Editing a Minibinder Against the tRNA Acetyltransferase TAN1

The target is the tRNA acetyltransferase TAN1 from Thermococcaceae.

Target sequence: MVVLIVTCPPGREGDAILELEWALDRVRVRGTDWRGLLVVESSLPKSEAIERLKRFETQAIQRVVPLDLIVQASPEGIEAAALELMRDKTGTFAVRARVRGNKKLKGMELERKIGGAIVRAYGLRVNLTDPDWTLAIEVLGKKAGVGVLGRGEVLKFEVAD

Starting minibinder, the first template: SERERLLGRVAEDLVAGASAEDFLRRYKGRFTPMDVLRFLDRNGFPKEDIFSLSRRFKAAQRQ

Predicted starting complex, target first:
């Protein structure tokens, strides 16, 4: 089972949902307070969901962020999740954080803090442009999703109108 | 309707190998790639046709 944060152009949510159903079969979609942002649950394993979405190359979806852990939106909770997910990784990494609906957390500060924690704990090197691993942090209000993506697992698509 | 009949012929031609580039040029402003993919879905075409055509549309859109 995997939870996905899905971004599409505002107004394209219906098309995005159809494409998710085509690629992943059955999904549960939860709307959010933000247009063009969907929280989606699939019964597929993370790796299979990623491969199907890559193979399809969607028309209406801009980004998909698979989440491995969901925690409270606190620096401590996010750090613990990030360290758990990065424990066995080697190579270079980058932290990417997006924050919505939370006045206490700032994306760039999270990126610096969590990136520093990973360097201190495991000695990995940062590469902001071409990392081996992307640690994604998606804060939605009081909850935060955290996922780790290897090369080829970054799900960004060009959307034409 | 006349529009739905035309879309059906266009979709069937595309599945049979008609050029995605010619579609994008000829039907700009009349049909989108999603119009075609939705037609395939609601008319029971295999998902493999939807996947393959979406990739062909993406490749044509990059040009």
């Amino acid at each position: 089972m995997v939870v996905l944060i899905v971004t599409c152009p505002p107004g394209r949510e219906g098309d995005a949902i159809l494409e998710l159903e085509w690629a992943l079969d059955r999904v549960r979609v939860r709307g959010t307070d933000w247009r063009g942002l969907l929280v989606v649950e699939s019964s597929l394993p993370k790796s299979e969901a990623i491969e199907r979405l890559k193979r399809f190359e969607t028309q209406a979806i801009q980004r998909v962020v698979p989440l491995d852990l969901i925690v409270q939106a606190s620096p401590e909770g996010i750090e613990a999740a990030a360290l758990e997910l990065m424990r066995d990784k080697t190579g270079t990494f980058a932290v990417r954080a997006r924050v919505r609906g939370n006045k206490k957390l700032k994306g760039m500060e999270l990126e610096r803090k969590i990136g520093g924690a990973i360097v201190r704990a495991y000695g990995l090197r940062v590469n902001l442009t071409d990392p081996d691993w992307t640690l994604a942090i998606e804060v939605l209000g009081k909850k935060a999703g955290v996922g780790v993506l290897g090369r080829g697992e970054v799900l960004k698509f060009e959307v034409a109108d | 309707s006349e529009r739905e009949r035309l879309l059906g012929r266009v979709a069937e031609d595309l599945v049979a190998g008609a050029s995605a580039e010619d579609f994008l040029r000829r039907y700009k402003g009349r049909f989108t790639p999603m119009d075609v993919l939705r037609f395939l879905d609601r008319n029971g075409f295999p998902k493999e046709d939807i996947f393959s055509l979406s990739r062909r549309f993406k490749a044509a859109q990059r040009q």

All structures and binding changes described here come from computation, and none has been measured.

The design F45Y+S52D+R55V is a poorer predicted binder than the template. Binder positions 45 and 52 make no steady contact with the target before or after. The binder's Arg55, in helix 4, lies against target Arg55 and Glu57 and hydrogen bonds to the backbone of the former. Valine removes a pairing of like charges, but gives up that bond and only grazes target Arg55. The salt bridge from binder Lys47 to target Asp25 also disappears. Any of the edits could be responsible.

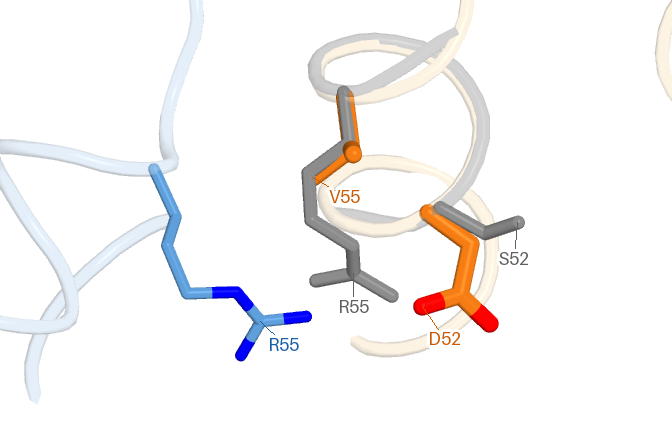
R55V and S52D near target Arg55, with the old binder overlaid on the new pose, old side chains in gray, new ones in orange and target residues in blue. In every panel, a dashed line is a polar contact in that particular model; the text follows the consensus of the predictions, so the two can differ.

D41F+S54Y+Q61W gives a far poorer predicted binder, which cannot be placed reliably on the target. In the template, binder Asp41 in helix 3 hydrogen bonds to target Trp22. In helix 4, Ser54 bonds to target Gln59 and the backbone of Glu57, and Gln61 also bonds to Gln59. Large aromatic rings probably cannot reproduce this close polar fit.

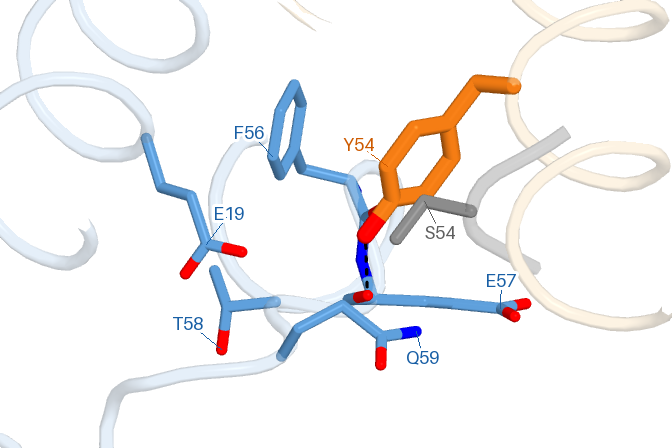
S54Y beside target Glu19, Phe56, Glu57, Thr58 and Gln59.

With V10L+P33V, the design is a better predicted binder and becomes the template. Binder position 10, in helix 1, stays clear of the target, while position 33, in helix 3, rests against target Gln59 as either proline or valine. The contacts do not explain the gain, which might arise from better packing within the binder.

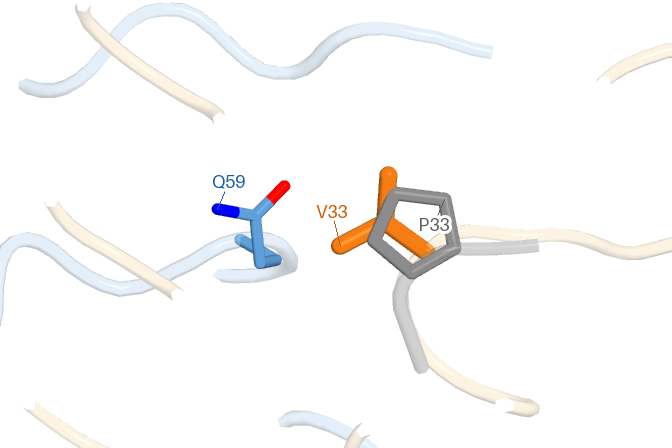
P33V next to target Gln59.

L37I+F51S+R55F makes a much poorer predicted binder, with no dependable binding position. Binder Leu37, in helix 3, lies against target Trp22, and binder Phe51, in helix 4, covers target Trp22, Ala23 and Phe56. Serine is too small and polar to cover that hydrophobic patch, making it a likely cause. The altered branching at binder position 37 and the loss of arginine's hydrogen bond at 55 may contribute.

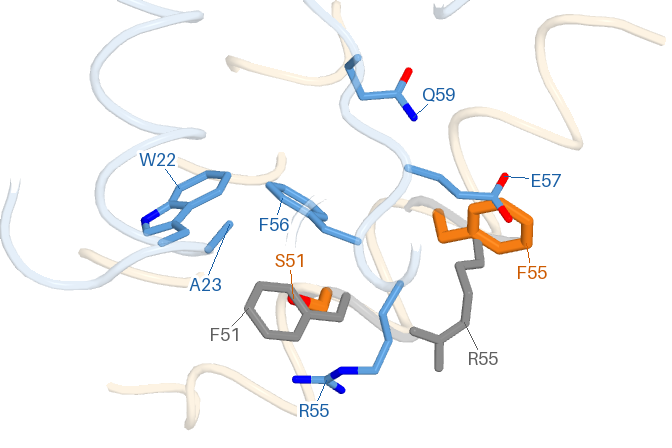
F51S and R55F overlaid on the template's pose, near target Trp22, Ala23, Arg55 and Phe56.

M34L+E48R+F51H is also a far poorer predicted binder, and its placement is uncertain. The flexible Met34 of binder helix 3 reaches target Asp15, Glu19, Trp22 and Gln59, a spread that branched leucine may not match. Binder Glu48 forms a salt bridge with target Arg55 in the template, so arginine would turn attraction into repulsion. Histidine keeps a ring at binder position 51, but a more polar one.

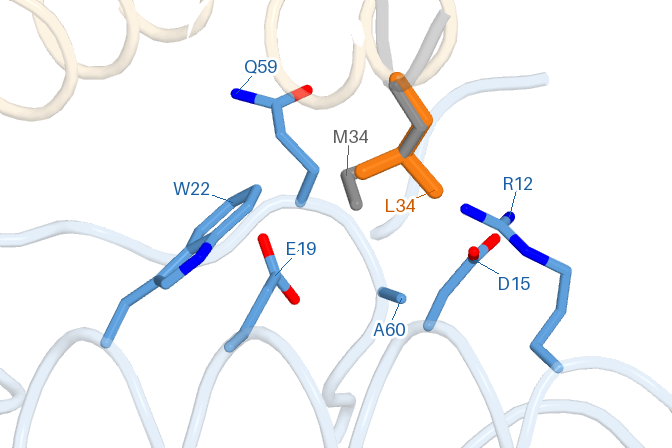
M34L overlaid on the template's pose, among target Asp15, Glu19, Trp22 and Gln59.

The edits S54P+K58R yield a far poorer predicted binder that finds no convincing pose. Proline lacks the hydroxyl of binder Ser54 and tends to break a helix. Binder Lys58, one turn along, lies beside target Glu57 and Gln59 and hydrogen bonds to the backbone at Thr58 and Glu158. Arginine preserves its charge, so proline is the likelier culprit, although neither edit is tested alone.

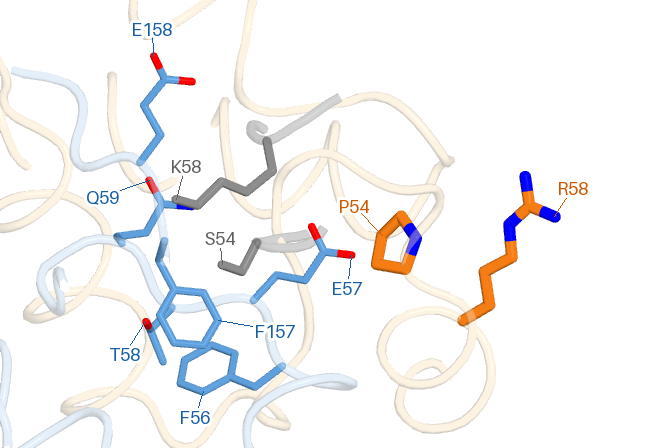
S54P and K58R overlaid on the template's pose, near target Phe56, Glu57, Thr58, Gln59 and Glu158.

D49V+S52T+R55V is about as good a predicted binder as the template, which is retained. Binder positions 49 and 52 stay out of contact, and the new Val55 rests on target Arg55. Binder Ser54 loses its bonds to target Gln59, and Phe51 leaves target Trp22. In exchange, binder Met34 reaches target Leu18, while binder Glu48 and Phe51 engage target Arg52. These shifts appear to balance, suggesting that the binder can do without its Arg55.

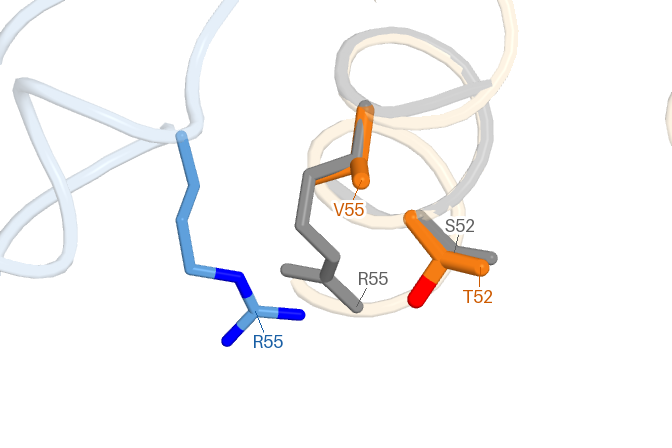
R55V and S52T near target Arg55, with the old binder overlaid on the new pose.

From S54L+R55A comes a much poorer predicted binder. The binder's new Leu54 touches target Trp22, Phe56, Glu57 and Gln59, but makes none of serine's hydrogen bonds, and its Ala55 hardly reaches target Glu57. Binder Phe51 also loses target Ala23. Extra nonpolar contact seems a bad exchange for a small side chain that satisfies the backbone of this target loop, though the alanine may share the blame.

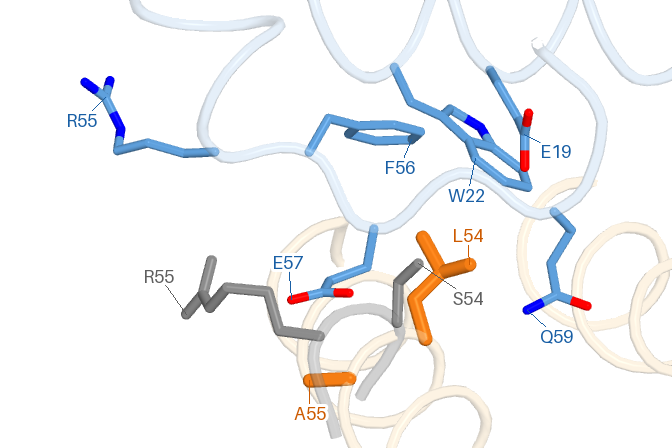
S54L and R55A beside target Trp22, Arg55, Phe56, Glu57 and Gln59.

R38T+F51L is a poorer predicted binder. The long Arg38 of binder helix 3 forms a salt bridge with target Asp15 and lies along Leu18. Threonine loses the bridge and only brushes target Leu18 and Trp22. Leucine at binder position 51 keeps target Trp22 and Phe56 but misses Ala23. Both edits shrink a contacting side chain, and either could account for the decline.

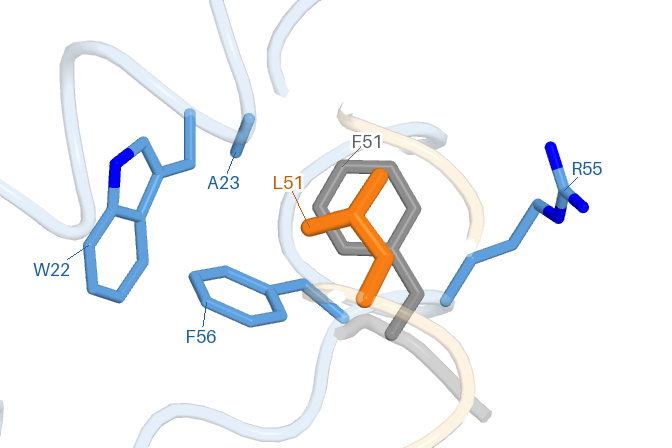
F51L near target Trp22, Ala23, Arg55 and Phe56.

Combining R38Q+K58S produces a far poorer predicted binder, with no trustworthy model of the complex. Glutamine cannot form the salt bridge to target Asp15, and serine is probably too short for the backbone bonds made by binder Lys58. The edits also remove positive charge facing target Asp15 and Glu57, which plausibly adds to the cost.

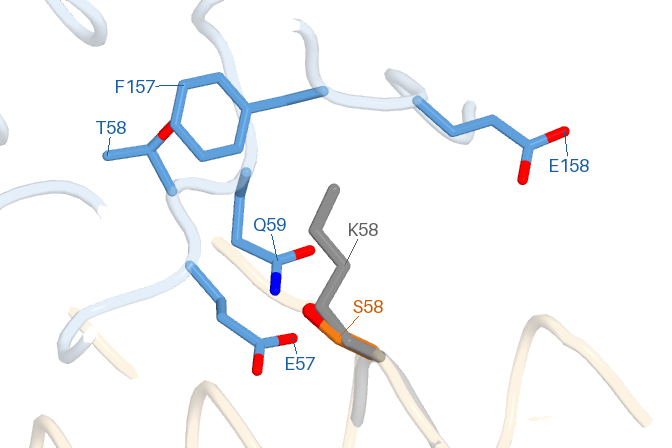
K58S overlaid on the template's pose, near target Glu57, Thr58, Gln59 and Glu158.

The design D22E+F51P is a poorer predicted binder. Binder position 22, in helix 2, does not touch the target. Proline at binder position 51 keeps target Phe56 but leaves Trp22 and Ala23, and may distort helix 4. Along that helix, Lys47 loses its salt bridge to target Asp25 and Ser54 its bonds to target Gln59. A new contact between binder Thr32 and target Asp161 apparently does not compensate.

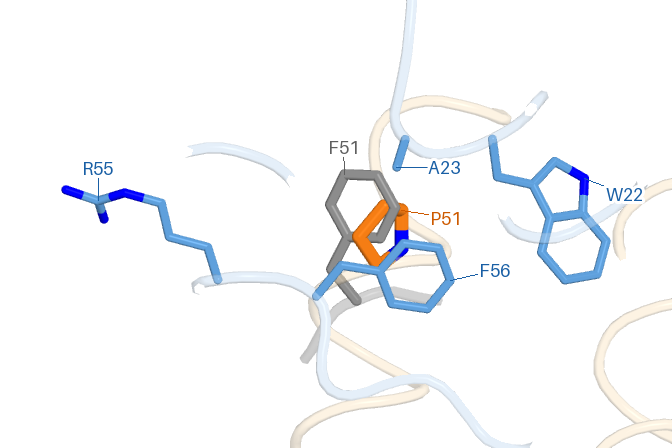
F51P near target Trp22, Ala23, Arg55 and Phe56.

L6E+R55V+Q61L gives a better predicted binder and is carried forward as the template. The new Glu6, in binder helix 1, is away from the target. Binder Val55 meets target Arg55 without charge repulsion, and Leu61 gives up glutamine's contacts with target Gln59 and Ala160 to lie against Glu57. The pose shifts, so that binder Met34 gains target Leu18 and Lys47 bonds to the backbone of target Leu24, though it also nears the like charge of Arg52. Binder Phe51 leaves target Trp22, and Ser54 releases target Gln59 but keeps its bond to the Glu57 backbone. Since R55V has also appeared in a poorer design and a comparable one, the gain belongs to the combination.

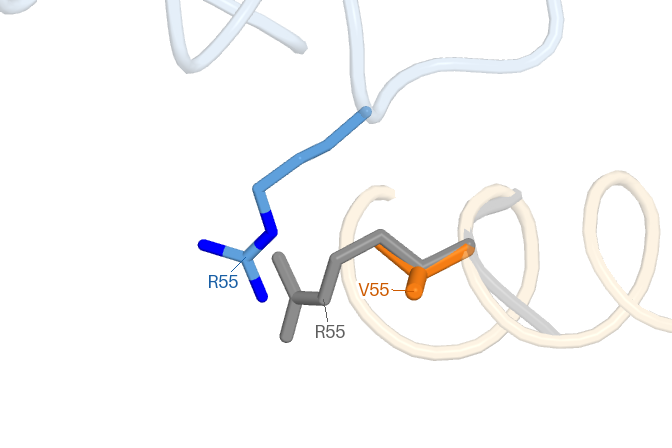
R55V beside target Arg55, with the old binder overlaid on the new pose.

E12A+D22E is neither a better nor a poorer predicted binder to any clear degree, and the template stays. These binder positions, in helices 1 and 2, have no steady target contact before or after. The apparent tolerance of D22E suggests that proline caused the decline in D22E+F51P.

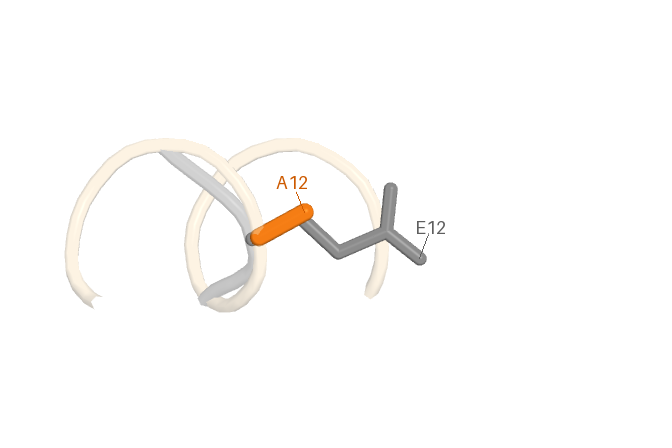
E12A, with no target residue close enough to be drawn.

With V33Q+L37I+R38N, the design is a far poorer predicted binder and has no reliable pose. All the edits fall on the contact face of binder helix 3. Glutamine replaces the compact valine beside target Gln59, isoleucine reshapes the contact with target Trp22, and asparagine cannot supply the salt bridge to target Asp15. Each replacement of binder Arg38 has accompanied a decline, which points to a need for its charge and reach without proving it.

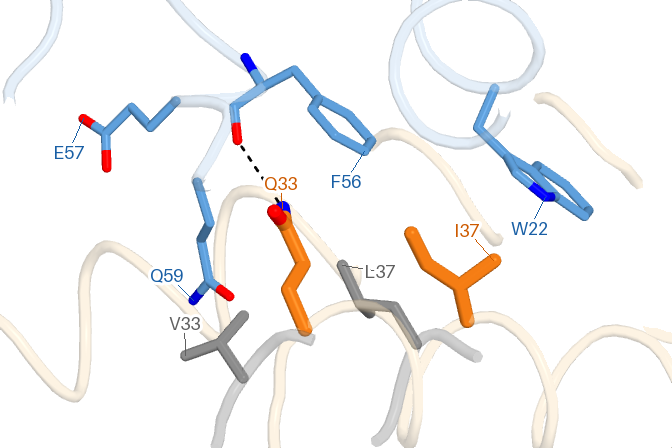
V33Q and L37I near target Trp22, Phe56, Glu57 and Gln59.

K47L+S54N+V55T makes a poorer predicted binder. Leucine at binder position 47 still touches target Trp22, but loses lysine's salt bridge to Asp25 and its bond to the Leu24 backbone. The binder's new Asn54 keeps serine's contacts and adds a bond to target Gln59, while its Thr55 falls out of contact. In the shifted pose, binder Phe51 regains target Trp22 but leaves Ala23 and Arg52. The lost lysine bonds are a plausible cause, and restoring a bond to Gln59 is not enough to offset the losses.

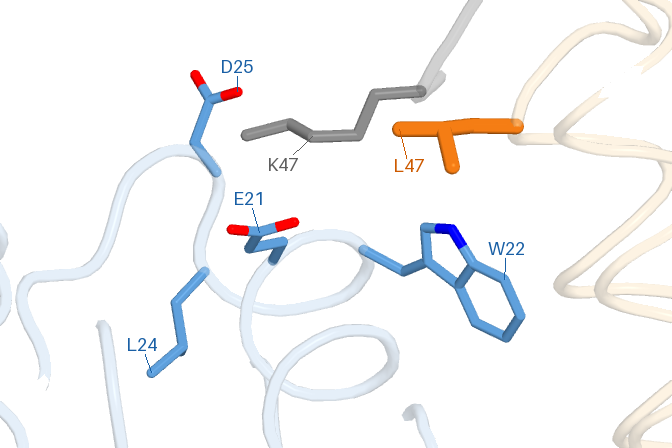
K47L near target Glu21, Trp22, Leu24 and Asp25.

A far poorer predicted binder results from V33Y+L37K, and where it would sit is unclear. Lysine brings a charge to the place where binder Leu37 makes nonpolar contact with target Trp22, and burying a charge is usually costly. Tyrosine at binder position 33 may also be too bulky for the space beside target Gln59.

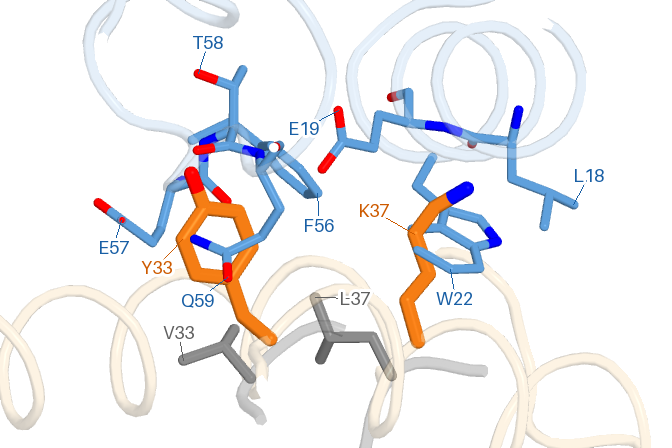
V33Y and L37K overlaid on the template's pose, near target Trp22, Phe56, Glu57 and Gln59.

D41L+F51E is a much poorer predicted binder, again without a credible pose. Leucine cannot accept the hydrogen bond that binder Asp41 receives from target Trp22. In this template, binder Phe51 lies among target Ala23, Arg52, Arg55 and Phe56. The arginines might seem to invite a glutamate, but the result suggests that the site wants nonpolar bulk, with the caveat that D41L could also be responsible.

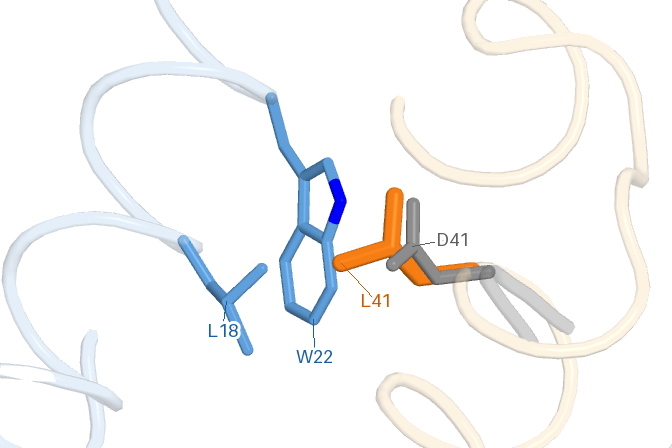
D41L overlaid on the template's pose, beside target Leu18 and Trp22.

The edits I50W+F51D+V55E give a far poorer predicted binder. Tryptophan at binder position 50 touches target Trp22, as isoleucine does, but neither new acidic side chain makes steady contact, despite the nearby target arginines. The pose shifts, with binder Met34 losing target Trp22 and Lys47 losing target Leu24 and Asp25. Nonpolar contacts appear to have been surrendered with no salt bridge in return.

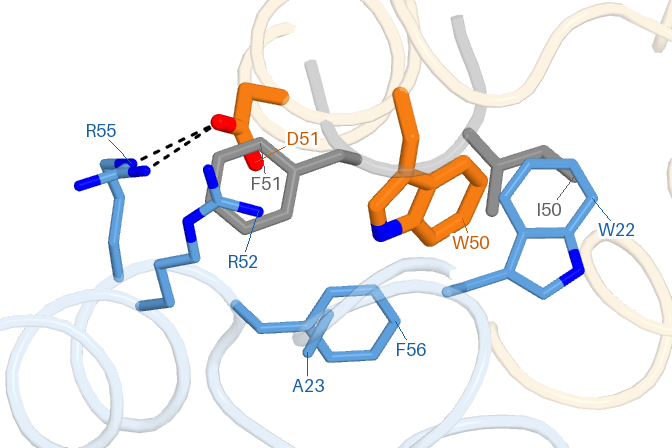
I50W and F51D near target Trp22, Ala23, Arg52, Arg55 and Phe56.

S54W+K58M is a far poorer predicted binder whose position cannot be modelled with confidence. Tryptophan probably crowds the site where binder Ser54 meets target Phe56 and the Glu57 backbone. Methionine has roughly the length of binder Lys58, but lacks the amino group that, in this template, bonds to the backbone of target Lys54 and Phe56.

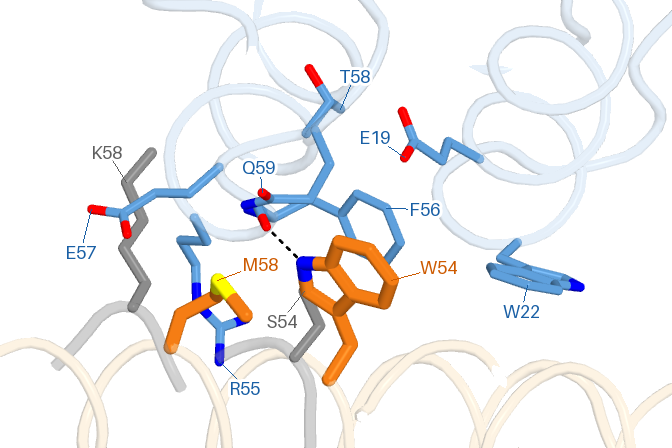
S54W and K58M near target Trp22, Arg55, Phe56, Glu57 and Gln59.

The best design overall carries L6E+V10L+P33V+R55V+Q61L. It is a far better predicted binder than the starting design, and its interface is modelled with confidence.

Final sequence: SERERELGRLAEDLVAGASAEDFLRRYKGRFTVMDVLRFLDRNGFPKEDIFSLSVRFKAALRQ

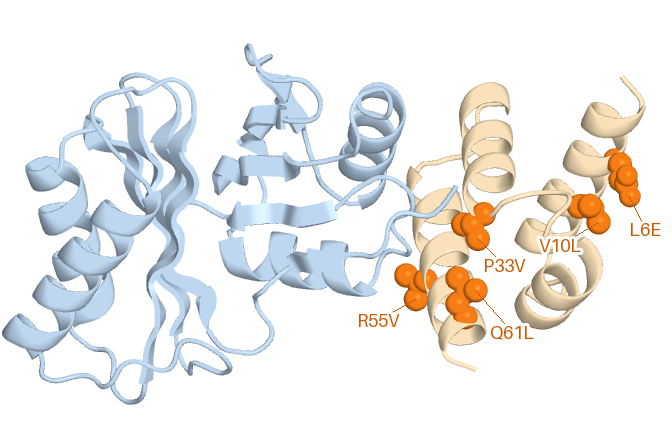
The final complex, with the target in pale blue, the binder in pale orange and the side chains that differ from the start as orange spheres.

The predictions favor a binder whose helices 3 and 4 surround target Trp22 and follow the loop at Phe56 and Glu57. Because edits always come in groups, the preferences at single positions are inferences. Around target Trp22, they are for nonpolar side chains at binder positions 34, 37 and 50 (methionine, leucine and isoleucine) and a hydrogen bond acceptor, aspartate, at 41. Binder Phe51 covers the neighboring patch at target Ala23 and Phe56, and every design that replaces it is a poorer predicted binder.

Around this core, the predictions favor long, positive side chains: binder Arg38 for target Asp15, Lys47 for target Asp25, and Lys58 for the target backbone near Phe56. Binder position 54 appears to need a small polar residue that bonds to the backbone of target Glu57, while hydrogen bonds to target Gln59 seem dispensable. Modest nonpolar side chains suit binder positions 33, 55 and 61, which meet target Gln59, Arg55 and Glu57 respectively.

The changes to avoid, on these predictions, are removing those positive charges, putting bulky residues at binder positions 33 or 54, placing a charge at 37 or 51, and introducing proline into helix 4.